# A helical minibinder against a Bacteroidota glutathione peroxidase

The target is a glutathione peroxidase from Bacteroidota, possibly one domain of the full protein. Enzymes of this family reduce peroxides.

Its binding site combines loops bearing S58 to G61, Q91 to G93, Q95, K124, T149, W150 and N170 with helical stretches bearing Y62 to Q65, S67, E68, F106, N110 and Y111. A binder of 69 residues meets this surface with three helices.

Target sequence: MNKVFLLLSTFLIFTAMTFQNEKELKTIYNFKAKSLDGIDFDFNSLKGKKVLIVNTASECGYTSQYSELEALFKKYGKSGGLVILGFPCNQFGGQEPGSASEIQTFCTKNYGVTFQMMGKIDVKGNQQHPIYKWLTTKEENNKENSNVTWNFNKYLIDEKGQYICHLGSNDSPNCEKIINWLEGK

Starting binder: MSKEFYKNLKNISKEAKEKYYKEMDEALKESEELFEELKPILGEEEADKIVNKGLKAVMEYLAMKYYGK

Modelled complex:
């Protein structure tokens, strides 16, 4: 066997191994997190549904977006096609300092939230939750790098649990990009 | 800014939110630039603290300006 054939053979084996690893890339279904009430959330329940992930805060100038997210969920979630996951986070201006109970009361009482609220997490830094490591890192999500810049950043996930895109605080829950995504346009 | 202020944001007009969002978007962009400038000087943790504190102050000012009194 000459050196050229051996080099080509080793390259093909390496390429096949690399390709197979990429086929096993993580989806949203590979992760674990608790709901706001402290119960393990079943990520398999997301299969076949569009998912909107948002980091939230109660004491923020963007906090009216709770009402917009609720309106979005009422319109698209009742058909079973949309799930919204709200992750409280205190890392931006310290604007979510409350306990799980205080957060639950605030969301429900003041903004009528009925979509799924999750346990408070870190979305950046050394203690970043694995979901947000996946959302922000191209090598994990196979699409793009991003930064969670402030409260109410959104991430869109398709019906196969695959990453679609990132939207910032200023992208309203009812912006054209989100509505077109939900309506298949 | 008190917790009571943030309980009442559900009735903010579209026009007020658009003005807030526009100026806040500019502040967020400027803050990212400042963070990158400070990071090699102060380290990531200290740069983040300074930028975060400044953004909080700007957000509170803009919320008062466009949403309240």
């Amino acid at each position: 066997m000459n050196k050229v054939f051996l080099l080509l053979s080793t390259f093909l084996i390496f390429t096949a191994m690399t390709f197979q690893n990429e086929k096993e890339l993580k989806t949203i279904y590979n992760f674990k997190a608790k709901s706001l009430d402290g119960i393990d959330f079943d990520f398999n329940s997301l299969k076949g549904k569009k998912v909107l992930i948002v980091n939230t805060a109660s004491e923020c100038g963007y906090t009216s977006q709770y009402s917009e997210l609720e309106a979005l969920f009422k319109k698209y979630g009742k058909s079973g096609g949309l799930v919204i996951l709200g992750f409280p986070c205190n890392q931006f201006g310290g604007q979510e300092p409350g306990s799980a109970s205080e957060i639950q009361t605030f969301c429900t009482k003041n903004y009528g939230v009925t979509f799924q609220m999750m346990g408070k997490i870190d979305v950046k830094g050394n203690q970043q939750h694995p979901i947000y490591k996946w959302l922000t890192t191209k090598e994990e999500n196979n699409k793009e790098n991003s930064n969670v810049t402030w409260n109410f950043n959104k991430y869109l996930i398709d019906e196969k649990g695959q990453y679609i895109c990132h939207l910032g605080s200023n992208d309203s829950p009812n912006c054209e990009k989100i509505i077109n995504w939900l309506e298949g346009k | 800014m008190s917790k009571e202020f943030y309980k009442n944001l559900k009735n903010i007009s579209k026009e007020a939110k658009e003005k807030y969002y526009k100026e806040m978007d500019e502040a967020l962009k400027e803050s990212e630039e400042l963070f990158e400038e400070l990071k090699p000087i102060l380290g990531e943790e200290e740069a983040d603290k300074i930028v975060n504190k400044g953004l909080k102050a700007v957000m509170e000012y803009l919320a008062m300006k466009y949403y309240g009194k």

All structures and outcomes here are computed, and experiments might show otherwise. Each variant is made from, and compared with, the best design so far, called the template. Swaps always refer to binder residues.

(1) K10L with L28K is predicted to be strongly deleterious. In the template, K10 lies against the target's Y111 and L28 against its W150. The variant cannot be placed reliably, so its contacts are unknown. A charge beside the tryptophan ring may be costly, but either swap could be responsible.

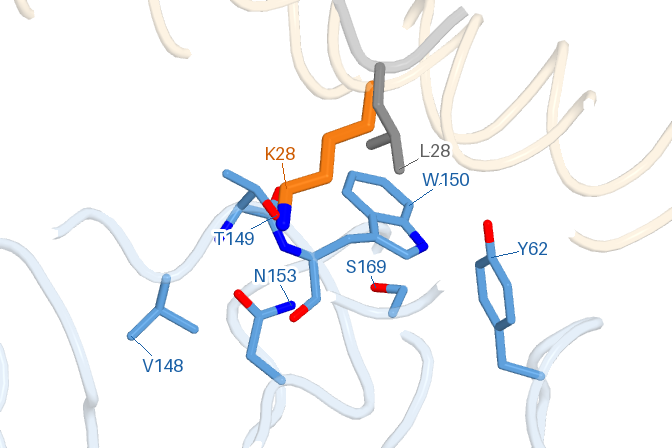
L28K near the target's Y62 and W150, overlaid on the template pose, with the old side chain gray, the new one orange and target residues blue. In every panel, a dashed line is a polar contact in that particular model; only those that persist from model to model count as bonds in the text.

(2) K10N with Y21W is expected to hurt badly. N10 stays against the target's Y111 and adds a hydrogen bond to S67. In helix 2, W21 touches the target's Y62, Q65, N170 and S172, but lacks the tyrosine's hydrogen bonds to Q65 and N170. The salt bridge from binder K17 to target E68 also goes. Broader contact may not repay these polar losses, though the swaps cannot be judged separately.

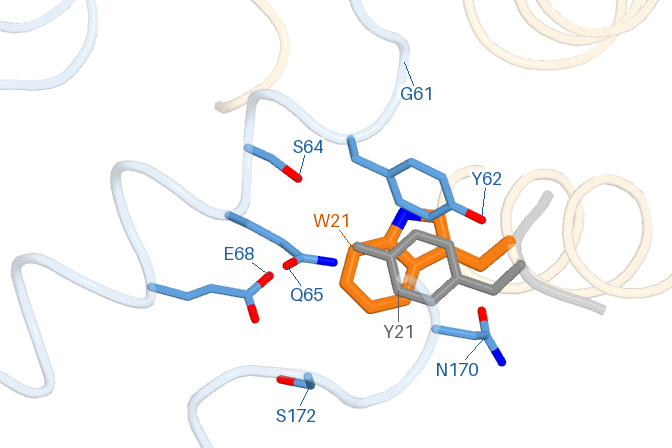
Y21W among the target's Y62, Q65, N170 and S172.

(3) With Y21H alone, the modelled interaction gets much weaker. No dependable pose emerges. Histidine is smaller and more polar than tyrosine, and plausibly cannot both cover the target's Y62 and reach Q65.

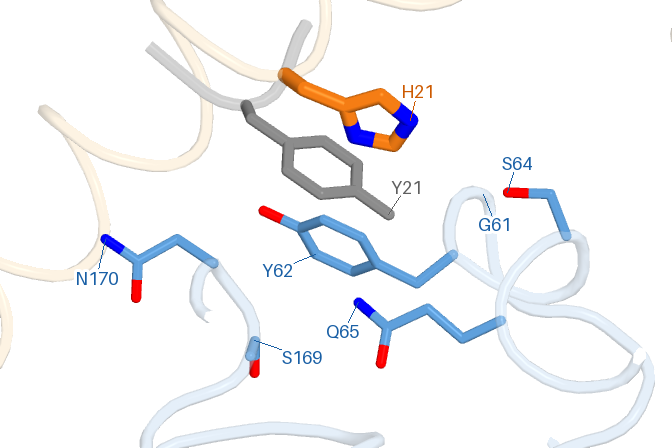
Y21H beside the target's Y62, Q65 and N170.

(4) Y21L is predicted to impair binding severely. Leucine retains contact with the target's Y62 but gives up Q65 and N170, and binder Y6 loses its backbone hydrogen bond to target Y111. A short, purely nonpolar side chain seems to serve only part of this mixed surface.

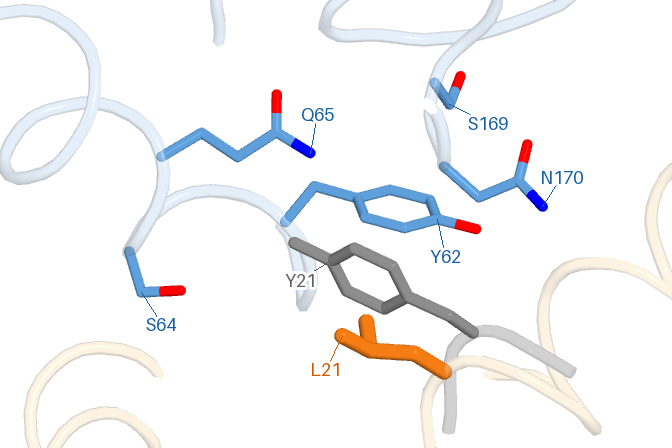
Y21L with the target's Y62, Q65 and N170.

(5) K10I is expected to hurt. The lysine rests against the target's Y111, whereas isoleucine touches S67 instead, and binder L9 loses contact with target G61. The long, flexible lysine chain probably follows the aromatic ring better than a branched one can.

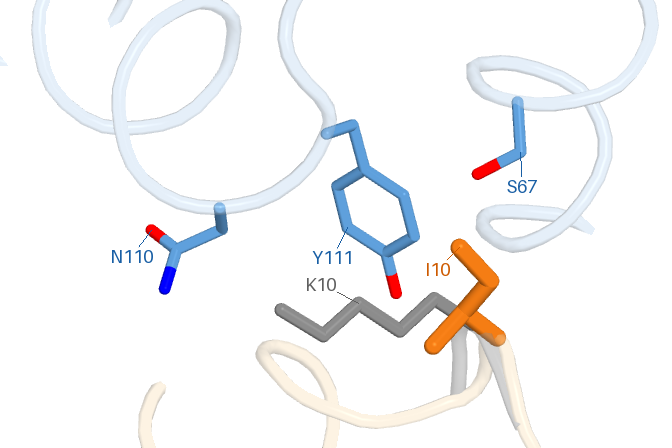
K10I near the target's S67, N110 and Y111.

(6) K3R with L9R is predicted to be beneficial. Position 3 moves from the target's E59 to S58 and F106. R9 stays against target G61 and hydrogen bonds to its backbone and to T63, giving up the leucine's contacts with S64 and Y111. Binder Y21 gains a hydrogen bond to target S64, while the K17 salt bridge is lost. The new polar contacts may outweigh the losses, but neither swap can take sole credit. Both enter the template.

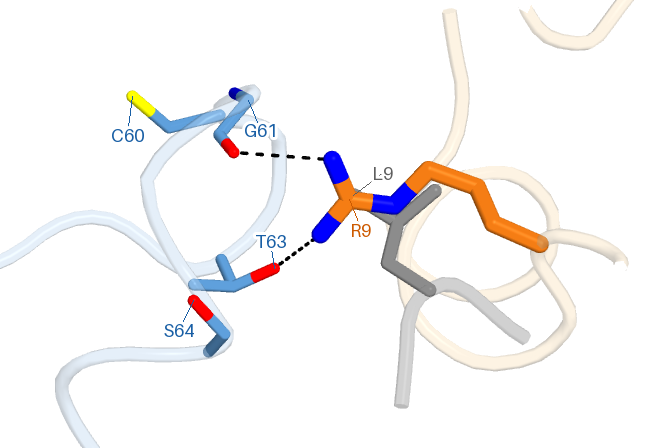
L9R beside the target's G61, T63 and S64, with the old binder overlaid on the new pose.

(7) L28I is predicted to improve binding, and it is carried forward. Both side chains lie against the target's Y62 and W150, so the contacts do not explain the gain. Isoleucine is as large and as nonpolar as leucine, and its branching may simply fit these rings more closely.

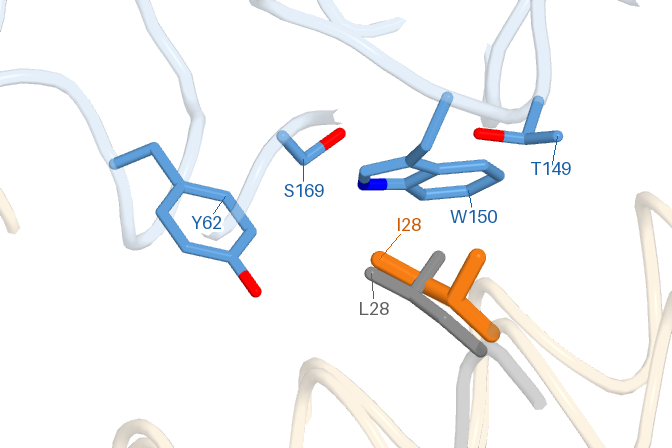
L28I against the target's Y62 and W150.

(8) Y6A with I28N makes the modelled interaction far weaker. The binder's placement becomes uncertain. Alanine removes the ring that covers the target's E59, C60 and G61, while asparagine sets a polar amide against Y62 and W150. Either change could undermine the interface.

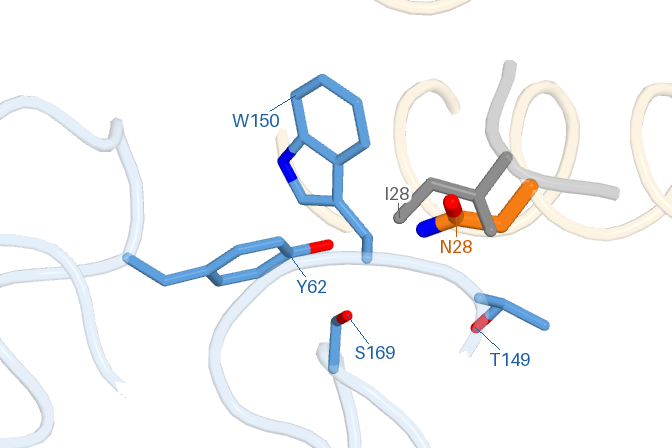
I28N near the target's Y62 and W150.

(9) Y6V with E32L is expected to do substantial harm. No trustworthy pose is found. Valine is probably too short to replace the tyrosine along the target's E59 to G61, but the binder also loses the glutamate that touches target T149, so the cause remains open.

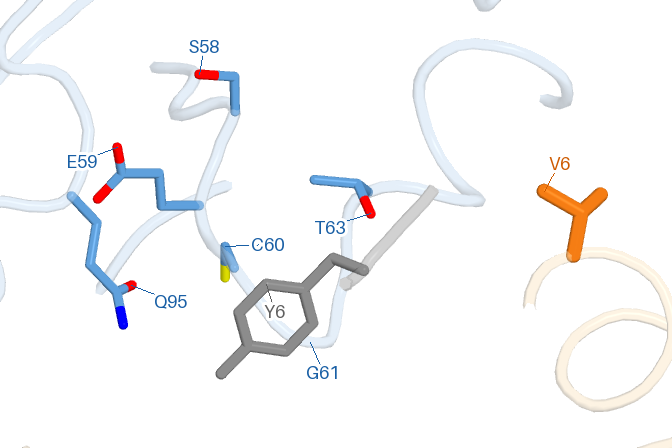
Y6V by the target's E59, C60 and G61, overlaid on the template pose.

(10) For D48S, the prediction is a large loss of binding. In the template, D48 of helix 3 forms a salt bridge with the target's K124. Serine is shorter and uncharged, and the variant has no reliable pose, suggesting that this charge pair helps hold the binder in place.

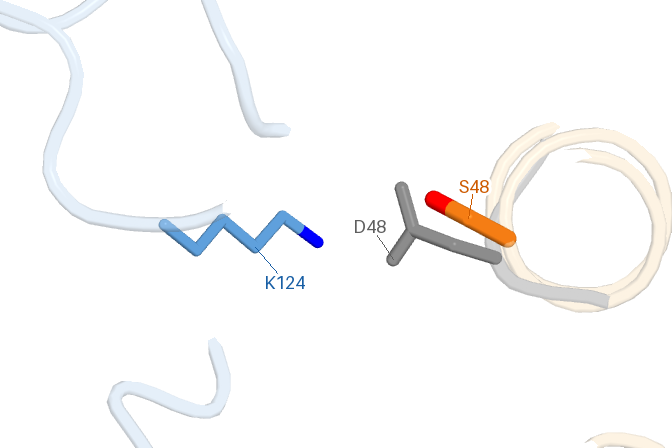
D48S opposite the target's K124, overlaid on the template pose.

(11) Y21R is predicted to be deleterious. Arginine preserves the tyrosine's contact with target Y62 and hydrogen bond to S64, and adds a salt bridge to E68. In helix 1, however, Y6, K7 and R9 lose interactions with the target's E59, N110 and G61, respectively. A local gain may thus be paid for elsewhere in the interface.

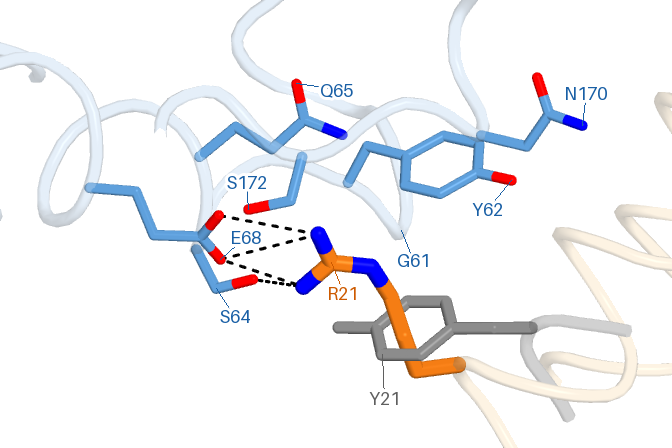
Y21R among the target's Y62, S64 and E68.

(12) Y20W with Y21W is expected to hurt. W20 settles against the target's G61, which Y20 only grazes. W21 touches target Y62 and Q65 but drops the hydrogen bond to S64. Binder R9 loses its hydrogen bond to the G61 backbone, and binder I28 leaves Y62. The larger rings may disturb the surrounding fit, although their separate effects are unknown.

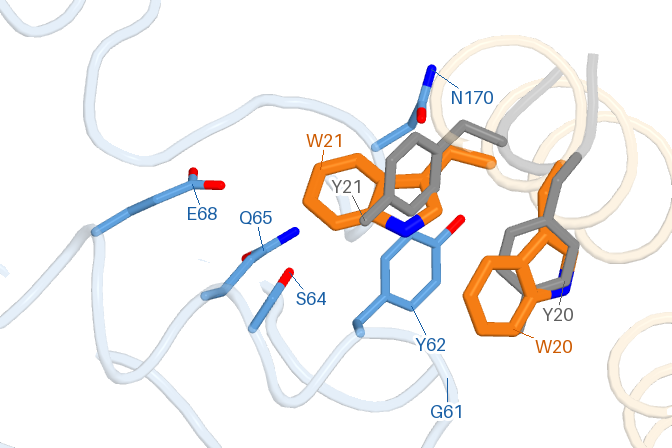
Y20W and Y21W near the target's G61, Y62, S64 and Q65.

(13) M24V weakens the modelled interaction sharply. Methionine spans the target's G61 and Y62, whereas valine reaches only Y62. Hydrogen bonds from binder R9 and Y21 to target T63 and S64 disappear too. Reach appears to matter here, and valine is also less favorable in a helix.

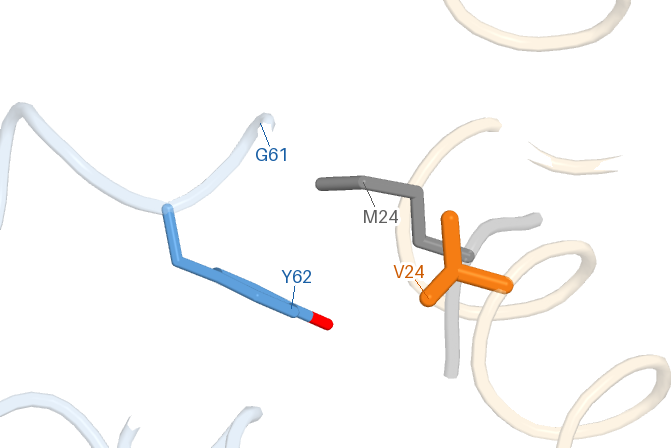
M24V beside the target's G61 and Y62.

(14) Y6D with E36R is predicted to impair binding greatly. The pose shifts, and D6 merely brushes the target's T63 and Y111 instead of covering E59 to G61. E36 only skims target N147, and R36 finds no lasting partner. Binder K17 and Y21 engage target E68, but Y21 leaves Y62. Losing the ring at position 6 and placing an acid near target E59 is a plausible cause, though E36R may contribute.

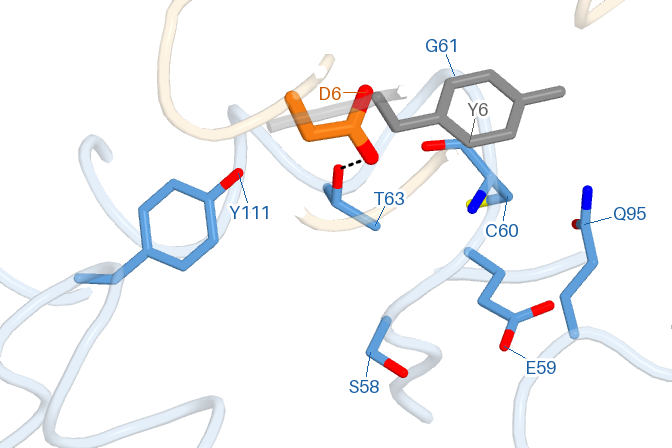
Y6D with the target's E59, C60, T63 and Y111.

(15) I28F is expected to be very damaging. The complex can no longer be modelled with confidence. Phenylalanine is nonpolar like isoleucine, but its rigid ring may be too bulky for the space by the target's Y62 and W150.

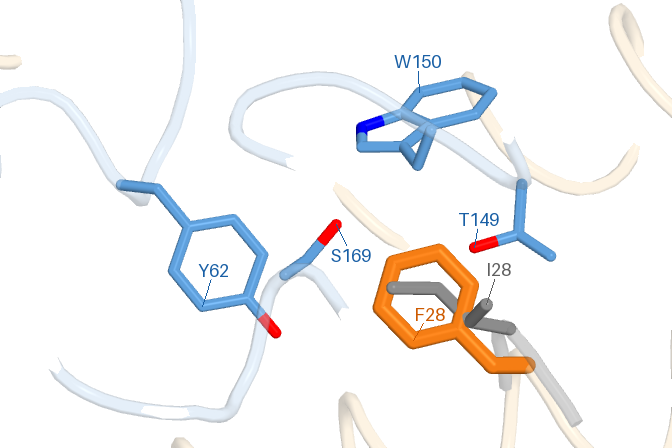
I28F next to the target's Y62 and W150.

(16) Y6L is predicted to be strongly deleterious. Leucine still touches the target's E59 and C60 but misses G61. Binder R3 gains a salt bridge to E59, while binder K7 leaves target N110. These modest changes hardly explain so large a loss, though every replacement tried at position 6 lacks the tyrosine's broad, flat ring.

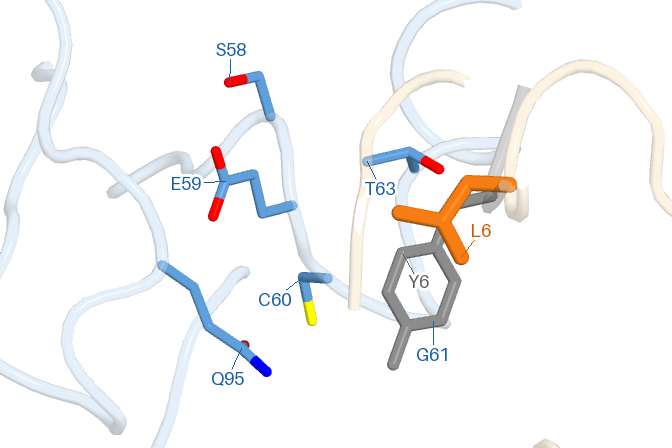
Y6L along the target's E59, C60 and G61.

(17) With R9L and M59D, the modelled interaction gets stronger. The restored L9 gives up the arginine's hydrogen bonds but again touches the target's G61 and S64 and makes a backbone hydrogen bond to Y111. In helix 3, position 59 leaves target W150, and the aspartate lies against C60, hydrogen bonding to Q95 and the G61 backbone. Binder R3 gains a salt bridge to target E59. A short carboxylate plausibly suits these loop donors, although its effect is not isolated from that of R9L. Both swaps are kept.

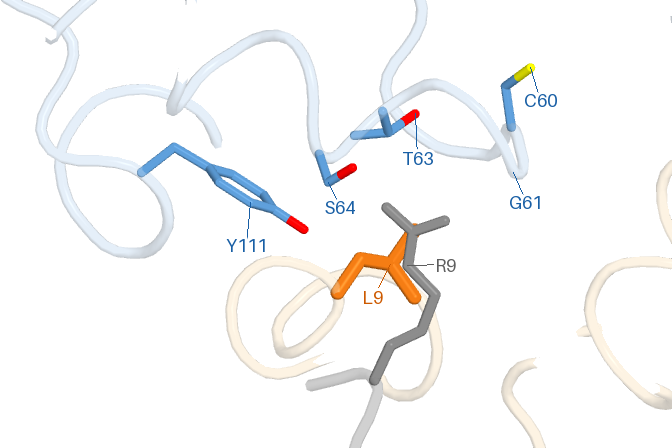
R9L near the target's G61, T63, S64 and Y111, with the old binder overlaid on the new pose.

This last variant is the best overall. It differs from the start by K3R, L28I and M59D, has a confidently modelled interface, and is predicted to bind far better.

Final binder: MSREFYKNLKNISKEAKEKYYKEMDEAIKESEELFEELKPILGEEEADKIVNKGLKAVDEYLAMKYYGK

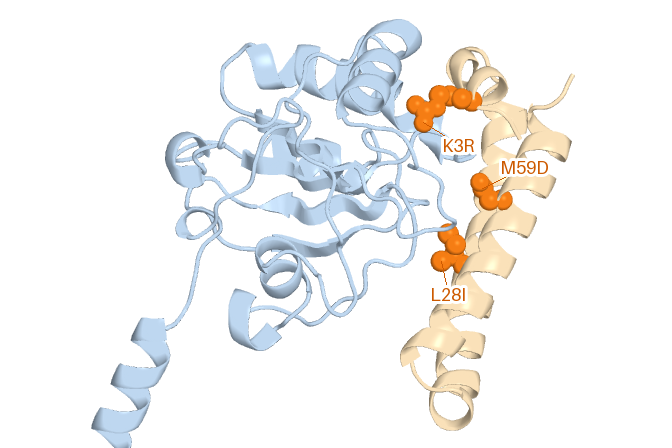
The final complex, with the target pale blue, the binder pale orange and the side chains that differ from the start as orange spheres.

The predictions favor a binder that covers the target's C60, G61, Y62 and W150 with well-fitted side chains and ties down the surroundings with polar contacts. Helix 1 does best with tyrosine at 6 along target E59 and C60, and lysine at 10 against Y111. Helix 2 favors tyrosine at 21, which combines contact with Y62 and hydrogen bonding, a long methionine at 24, and isoleucine at 28 against W150. Helix 3 favors an acid at 48 facing K124. Binder R3, L9 and D59 belong to the best combination, but are supported only by paired swaps.

The predictions disfavor shortening positions 6 or 24, replacing the tyrosine at 21, putting a bulky ring at 28, and removing the charge at 48. Polar residues at 28 also fare poorly, though only tested alongside other swaps. An added contact is favored only when the rest of the interface can accommodate it.